The target is an MmcQ-like protein from the Bacteroidota/Chlorobiota group. Its site is formed mainly by a helix near the N-terminus and another from later in the chain, bordered by strands and loops, and it mixes leucine and alanine with charged and polar side chains.

Target sequence: MDIEQARELCLSLPQVEESFPFDDVTLVMKVAGKMFALIPLDSEKKVIALKCDPDRSEHLRMHYEGITGAFHMNKRHWNSVALDSDAPADLIARLIRHSYALVVSKLPKYIRTQPPFDGVQEEQLV

The binder is an antibody Fv, starting from: VH: QVQLVQSGAEVKKPGASVKVSCKASGYNFITLILNWVRQATGQGLEWMGWMHQYFDLTGYAQKFQGRVTMTRNTSISTAYMELSSLRSEDTAVYYCARLLRRLRGGPPKLKTVWGQGTTVTVSS VL: QSVLTQPPSVSAAPGQKVTISCSGSSSNIGSYDVYWYQQLPGTAPKLLIYSNNKRPSGIPDRFSGSKSGTSATLGITGLQTGDEADYYCGTTEGRNGLGWVFGGGTKLTVL

Predicted structure:
Amino acid sequence: MDIEQARELCLSLPQVEESFPFDDVTLVMKVAGKMFALIPLDSEKKVIALKCDPDRSEHLRMHYEGITGAFHMNKRHWNSVALDSDAPADLIARLIRHSYALVVSKLPKYIRTQPPFDGVQEEQLV
Amino acid sequence: QVQLVQSGAEVKKPGASVKVSCKASGYNFITLILNWVRQATGQGLEWMGWMHQYFDLTGYAQKFQGRVTMTRNTSISTAYMELSSLRSEDTAVYYCARLLRRLRGGPPKLKTVWGQGTTVTVSS
Amino acid sequence: QSVLTQPPSVSAAPGQKVTISCSGSSSNIGSYDVYWYQQLPGTAPKLLIYSNNKRPSGIPDRFSGSKSGTSATLGITGLQTGDEADYYCGTTEGRNGLGWVFGGGTKLTVL
Repeated sequence: MDIEQARELCLSLPQVEESFPFDDVTLVMKVAGKMFALIPLDSEKKVIALKCDPDRSEHLRMHYEGITGAFHMNKRHWNSVALDSDAPADLIARLIRHSYALVVSKLPKYIRTQPPFDGVQEEQLV
Repeated sequence: QVQLVQSGAEVKKPGASVKVSCKASGYNFITLILNWVRQATGQGLEWMGWMHQYFDLTGYAQKFQGRVTMTRNTSISTAYMELSSLRSEDTAVYYCARLLRRLRGGPPKLKTVWGQGTTVTVSS
Repeated sequence: QSVLTQPPSVSAAPGQKVTISCSGSSSNIGSYDVYWYQQLPGTAPKLLIYSNNKRPSGIPDRFSGSKSGTSATLGITGLQTGDEADYYCGTTEGRNGLGWVFGGGTKLTVL
């Protein structure tokens, strides 16, 4: 998976917006104003930083060399996922949806129960 | 090498439906967003919609909303576009395409790829 | 009824230079990168320029692109008879940037 494919996966999800809130080279994906993904565009190592359930994060980091604690972020809640590693593309796609679903799940009830969010489900991790 | 291979030409009557297939090879199908674009004889390119193959999510152009349905079968790496309630103005070549979108410069790893096109003729 | 406006045709002699314009709005070209496609007769379109001014591998440097405000330009120098084709500009649109819009096309004749 390359950077543009990861970006397109994020943007295909309902109500996703991209921006550069921190600098000119860190692409941030938000839903309802909340971050769920960060993509450094000029990094030699091609990664995406994603939110993940803390217990599932620990399991993933034990099984995949390409999945580590996110640099400069809360490692309990954020993983760095290498796009060109032992992590398969279908797992990366599930982790993107999982991060999105975690953010949506914490939105106020009157938002998350309305379209387009009313069908959002947490992805199963394996 | 990346390839998109489409189904053969079709002749349809007004009011019928057509379903065009697009088989992908040479990379991971589930990571694709595929676009459908049509071109009437002597006319320009007209974007119809996109579909993400893993998420089963779509975005349709307003003109085709309610008439177009995009689906896929991931087990055979094949995407489908179905257009219903056909009219004579739907006579066109229909393309599936991987259209790269880049935010920043640099050589793309995944190339832009067009299928060979599928001619659909709606005869009155 | 193209969202992006191109001249319907241009012509020039072999060896000459030609430019093809593409005019849009703040919601498309003003916000997103421009792509150019070449379509030879009877074939599918081929990517010629991406990200306003970048060439894919295998595209010679006599093809160039630029963007200013809500307009973009394709430049072709050293025209060859094999450059005779239809040329389309395209860009993305919509709040997620995944939708596409194309210009009406420009027929290039090499005289």

Binder residues are marked HC (heavy chain) or LC (light chain) and numbered sequentially along each chain. All structures and outcomes here are computed predictions, not laboratory measurements.

At the start, HC CDR-H1 and CDR-H2 lie against the helices, CDR-H3 reaches toward target F20 and L41, and LC CDR-L3 meets target L11 and S12. Each mutant is compared with its parent, the best design so far.

HC R102P replaces a CDR-H3 arginine that only grazes target E4 and R7. At first look, the prediction is that it helps binding, and the mutant becomes the parent. Proline makes equally little contact, so the contacts do not explain the gain, although its ring may stiffen the loop in a useful shape.

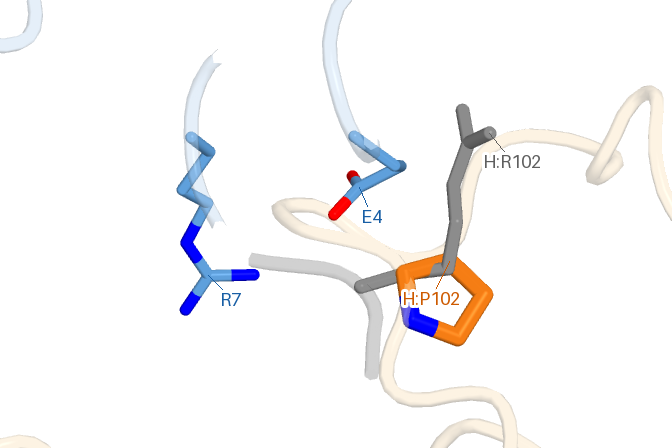
HC R102P beside target E4 and R7, with the old side chain gray, the new one orange and target residues blue. Dashes in these pictures mark polar contacts in a single prediction; only those that persist from model to model count as bonds in the text.

HC R104Y changes an arginine that rests on target F20 and hydrogen-bonds to the backbone of D24. The modelled interface is plausibly less stable, and the parent stays. Tyrosine lies against target I3 and E4 instead, which apparently does not make up for leaving the F20 and D24 loop.

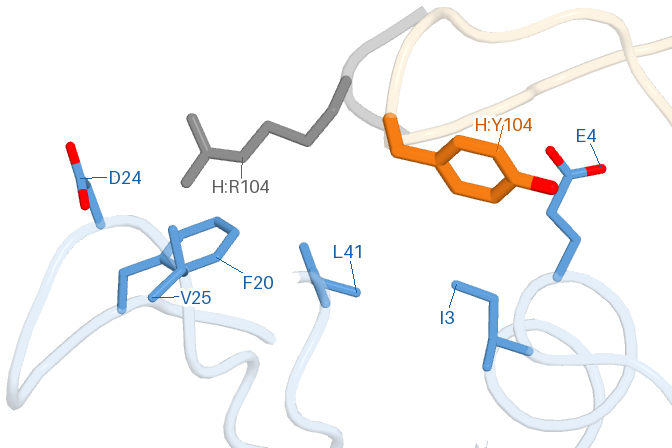
HC R104Y with target I3, E4, F20 and D24.

HC I33Y puts an aromatic ring in CDR-H1, where isoleucine touches target E8. This mutant is predicted to bind less favorably than the parent and is set aside. The tyrosine cannot be placed reliably; it may be too bulky to fit beside the helix.

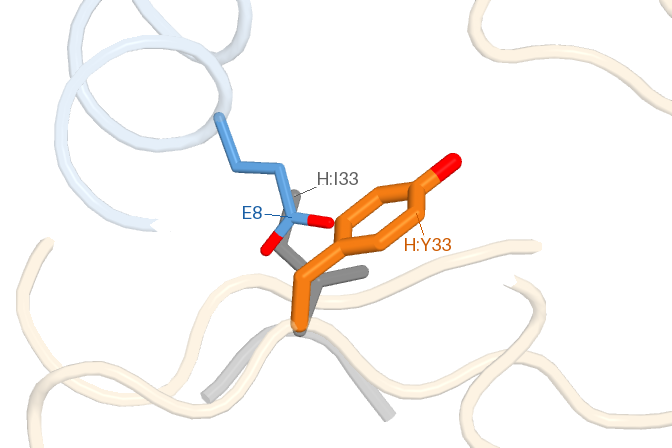
HC I33Y beside target E8.

HC F55I alters a CDR-H2 phenylalanine seated among target L9, L13, A93 and R97. The mutation seems to hurt predicted binding greatly and is dropped. No dependable pose emerges, but a shorter, branched side chain probably cannot bridge the helices as the flat ring does.

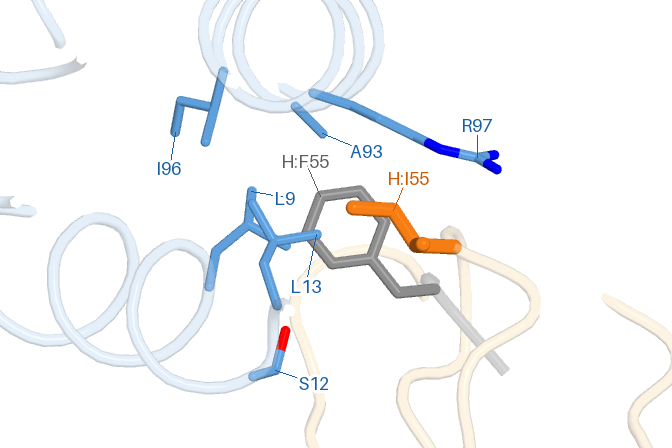
HC F55I among target L9, L13, A93 and R97.

HC R101N replaces an arginine whose backbone hydrogen-bonds to target R7, with their positive charges close together. The computed interface is plausibly far less stable, so arginine remains. Asparagine's position is uncertain. Removing a like charge might be expected to help, so the result suggests that this arginine contributes more than the repulsion costs.

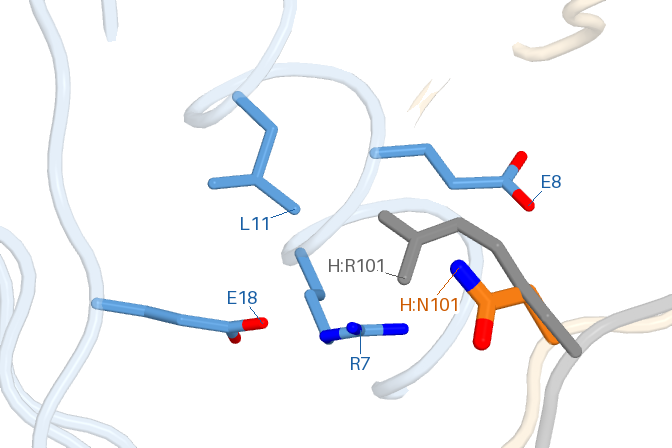
HC R101N with target R7, E8, L11 and E18.

HC L103Q changes a leucine that lies against target E4, R7 and L41 and hydrogen-bonds to E4 through its backbone. In the modelled complex, the mutant is expected to bind far less favorably than the parent, and it is discarded. Its contacts are unresolved, but a polar amide probably fits poorly against target L41 and the hydrocarbon stems of the charged residues.

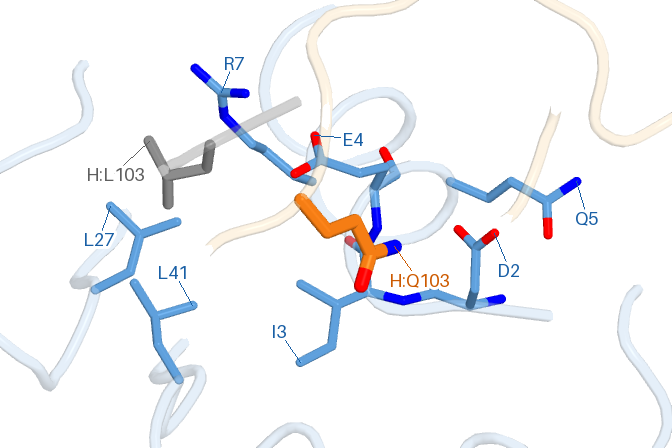
HC L103Q laid onto the parent's pose, with target E4, R7, L27 and L41.

HC T31Y enlarges a CDR-H1 threonine that touches and hydrogen-bonds to target Q5. It appears to help predicted binding greatly, and this mutant becomes the parent. Tyrosine gives up that hydrogen bond but spreads across target M1, Q5, L9 and A89, while LC L98 loses contact with target S12. The likely benefit is a broad ring that covers nonpolar surface on both helices, beyond threonine's reach.

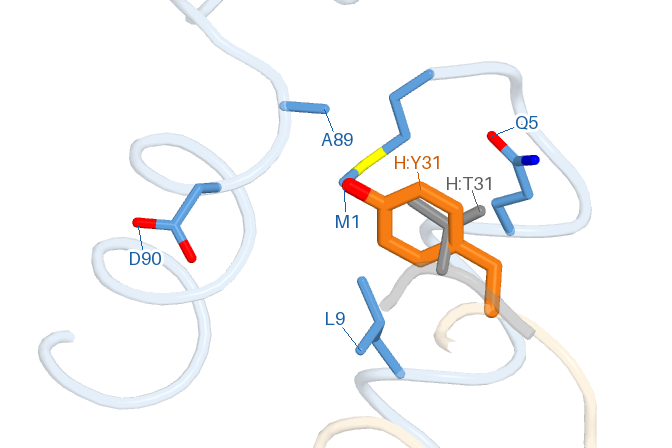
HC T31Y with target M1, Q5, L9, A89 and D90.

HC F55I is now made in the parent carrying HC Y31, where the phenylalanine contacts target L9, L13 and R97. The predicted interface is plausibly much less stable, and phenylalanine is kept. Isoleucine again has no trustworthy placement, suggesting that the added CDR-H1 packing cannot substitute for this ring.

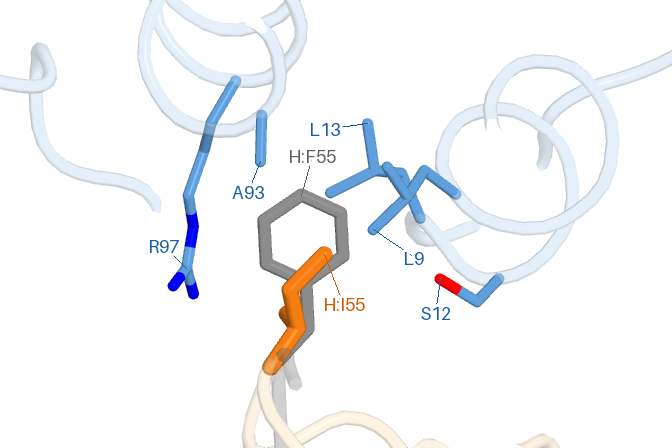
HC F55I laid onto the parent's pose, with target L9, L13, A93 and R97.

HC R104T shortens the arginine that contacts target F20 and D24 and hydrogen-bonds to the D24 backbone. The mutant's computed binding is far less favorable than that of the parent, which stands. Threonine's contacts cannot be assigned. Taken with the tyrosine mutant, this suggests that the acidic target loop suits a long, flexible, positively charged hydrogen-bond donor.

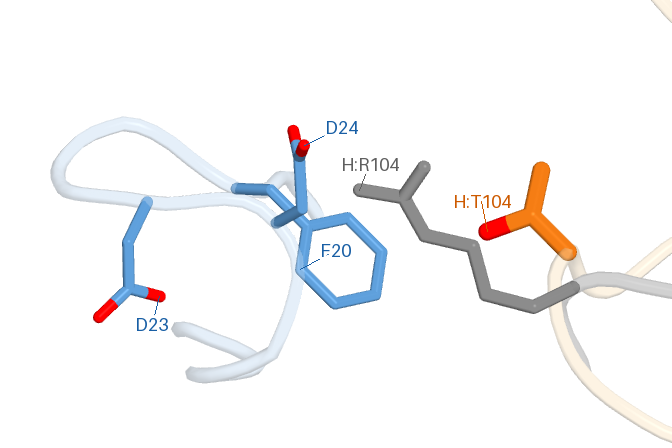
HC R104T laid onto the parent's pose, with target F20, D23 and D24.

HC Y54H changes a CDR-H2 tyrosine that leans on target L9 and A93 and hydrogen-bonds to D90. Predicted binding seems to suffer badly, and the mutation is not kept. Histidine retains only the A93 contact, probably because its smaller ring falls short of the others. Elsewhere, HC H52 loses target E8, while HC F55 gains target A93 and both HC L57 and LC L98 gain target S12, evidently without compensating.

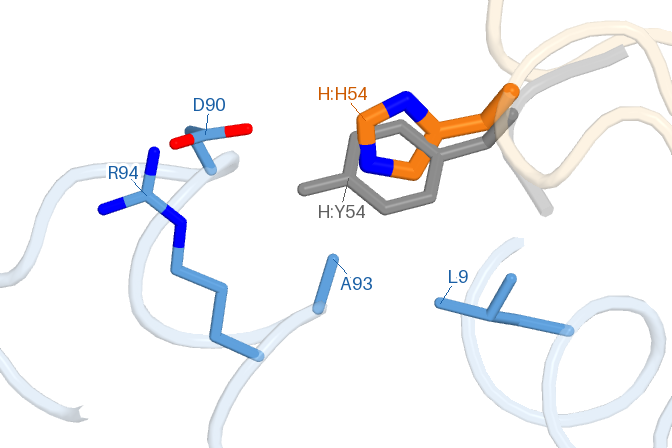
HC Y54H with target L9, D90, A93 and R94.

HC H52L replaces a CDR-H2 histidine lying against target E8, L9 and S12. The modelled interface is plausibly more stable, and the mutant becomes the parent. Leucine keeps the L9 and S12 contacts, and its nonpolar side chain may suit target L9 better than a polar ring does. Changes in CDR-H1 may also contribute: HC Y27 switches its hydrogen bond from target Q5 to D2, the HC N28 backbone bonds to target Q5, and HC Y31 reaches target A93.

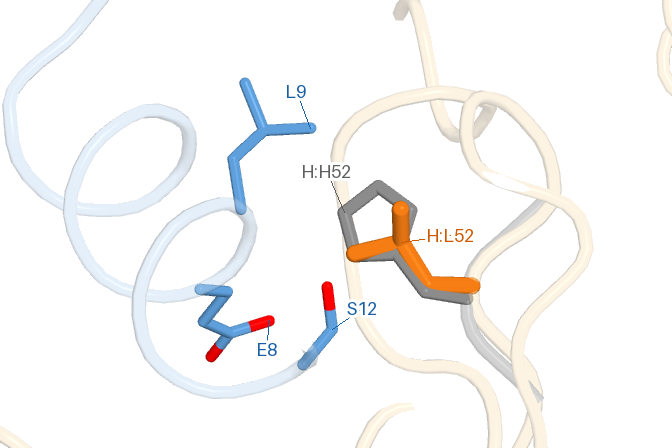
HC H52L with target E8, L9 and S12.

HC F55Y adds a hydroxyl to the ring nestled among target L9, L13, A93 and R97. This mutant is predicted to bind far less favorably than the parent and is rejected. The tyrosine has no reliable pose. Its hydroxyl may crowd the site or be buried without a partner; given the isoleucine results, both shape and nonpolar character seem to matter.

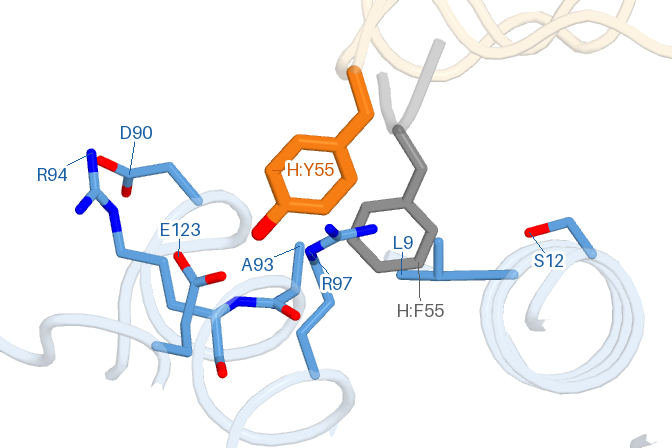
HC F55Y with target L9, S12, A93 and R97.

HC Y54L replaces the tyrosine that contacts target L9, D90 and A93 and hydrogen-bonds to D90. The mutation looks very damaging to predicted binding, so tyrosine stays. Leucine's placement is unclear. Like histidine, it lacks tyrosine's length and hydroxyl, which may be needed to touch target L9 and bond to D90 at once.

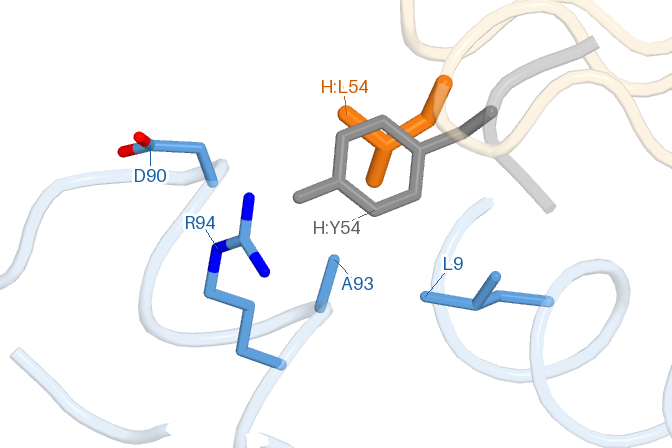
HC Y54L with target L9, D90, A93 and R94.

HC I33L moves the branch point of a residue that touches target E8 and hydrogen-bonds to it through the backbone. The computed interface is plausibly less stable, and the parent is retained. Leucine still touches E8, but the backbone bond disappears. So do the hydrogen bonds from HC Y27 and N28 to target D2 and Q5, and the contact between HC Y31 and target A93. Since tyrosine also fares worse here, isoleucine's compact, beta-branched shape may help hold CDR-H1 in position.

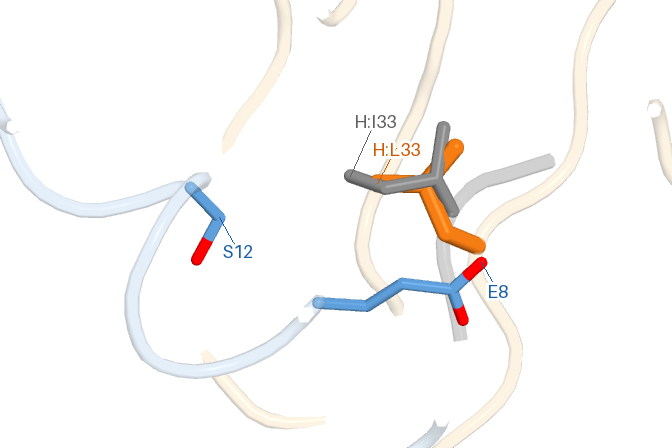
HC I33L with target E8 and S12.

The best design overall carries HC T31Y, H52L and R102P. It is predicted to bind far more favorably than the start, and its interface is modelled with confidence.

Final sequence: VH: QVQLVQSGAEVKKPGASVKVSCKASGYNFIYLILNWVRQATGQGLEWMGWMLQYFDLTGYAQKFQGRVTMTRNTSISTAYMELSSLRSEDTAVYYCARLLRPLRGGPPKLKTVWGQGTTVTVSS VL: QSVLTQPPSVSAAPGQKVTISCSGSSSNIGSYDVYWYQQLPGTAPKLLIYSNNKRPSGIPDRFSGSKSGTSATLGITGLQTGDEADYYCGTTEGRNGLGWVFGGGTKLTVL

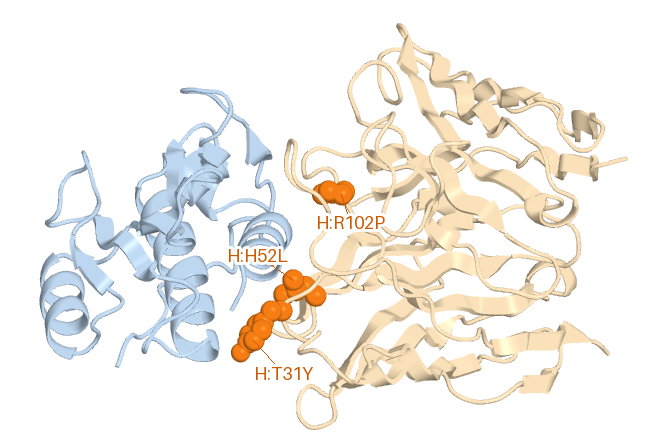
The whole final complex, with the target pale blue, the binder pale orange and the side chains from HC T31Y, H52L and R102P as orange spheres.

Against this target, the predictions favor broad, closely fitted packing across the helices around target L9, L13 and A93. That means tyrosine at HC 31 for coverage, leucine at HC 52 for nonpolar contact, tyrosine at HC 54 to reach target D90, and phenylalanine at HC 55. Beside target E8, they favor isoleucine at HC 33.

In CDR-H3, they favor proline at HC 102 and a nonpolar leucine at HC 103, flanked by arginines. In the final model, HC R101 forms a salt bridge with target E18 and HC R104 with target D24, while the untested HC R98 pairs with target E4 and E8. The predictions argue against shrinking the CDR-H2 rings at HC 54 and 55, adding polarity at HC 55 or 103, reshaping HC 33, or giving up either flanking arginine, even the one that sits near a like charge.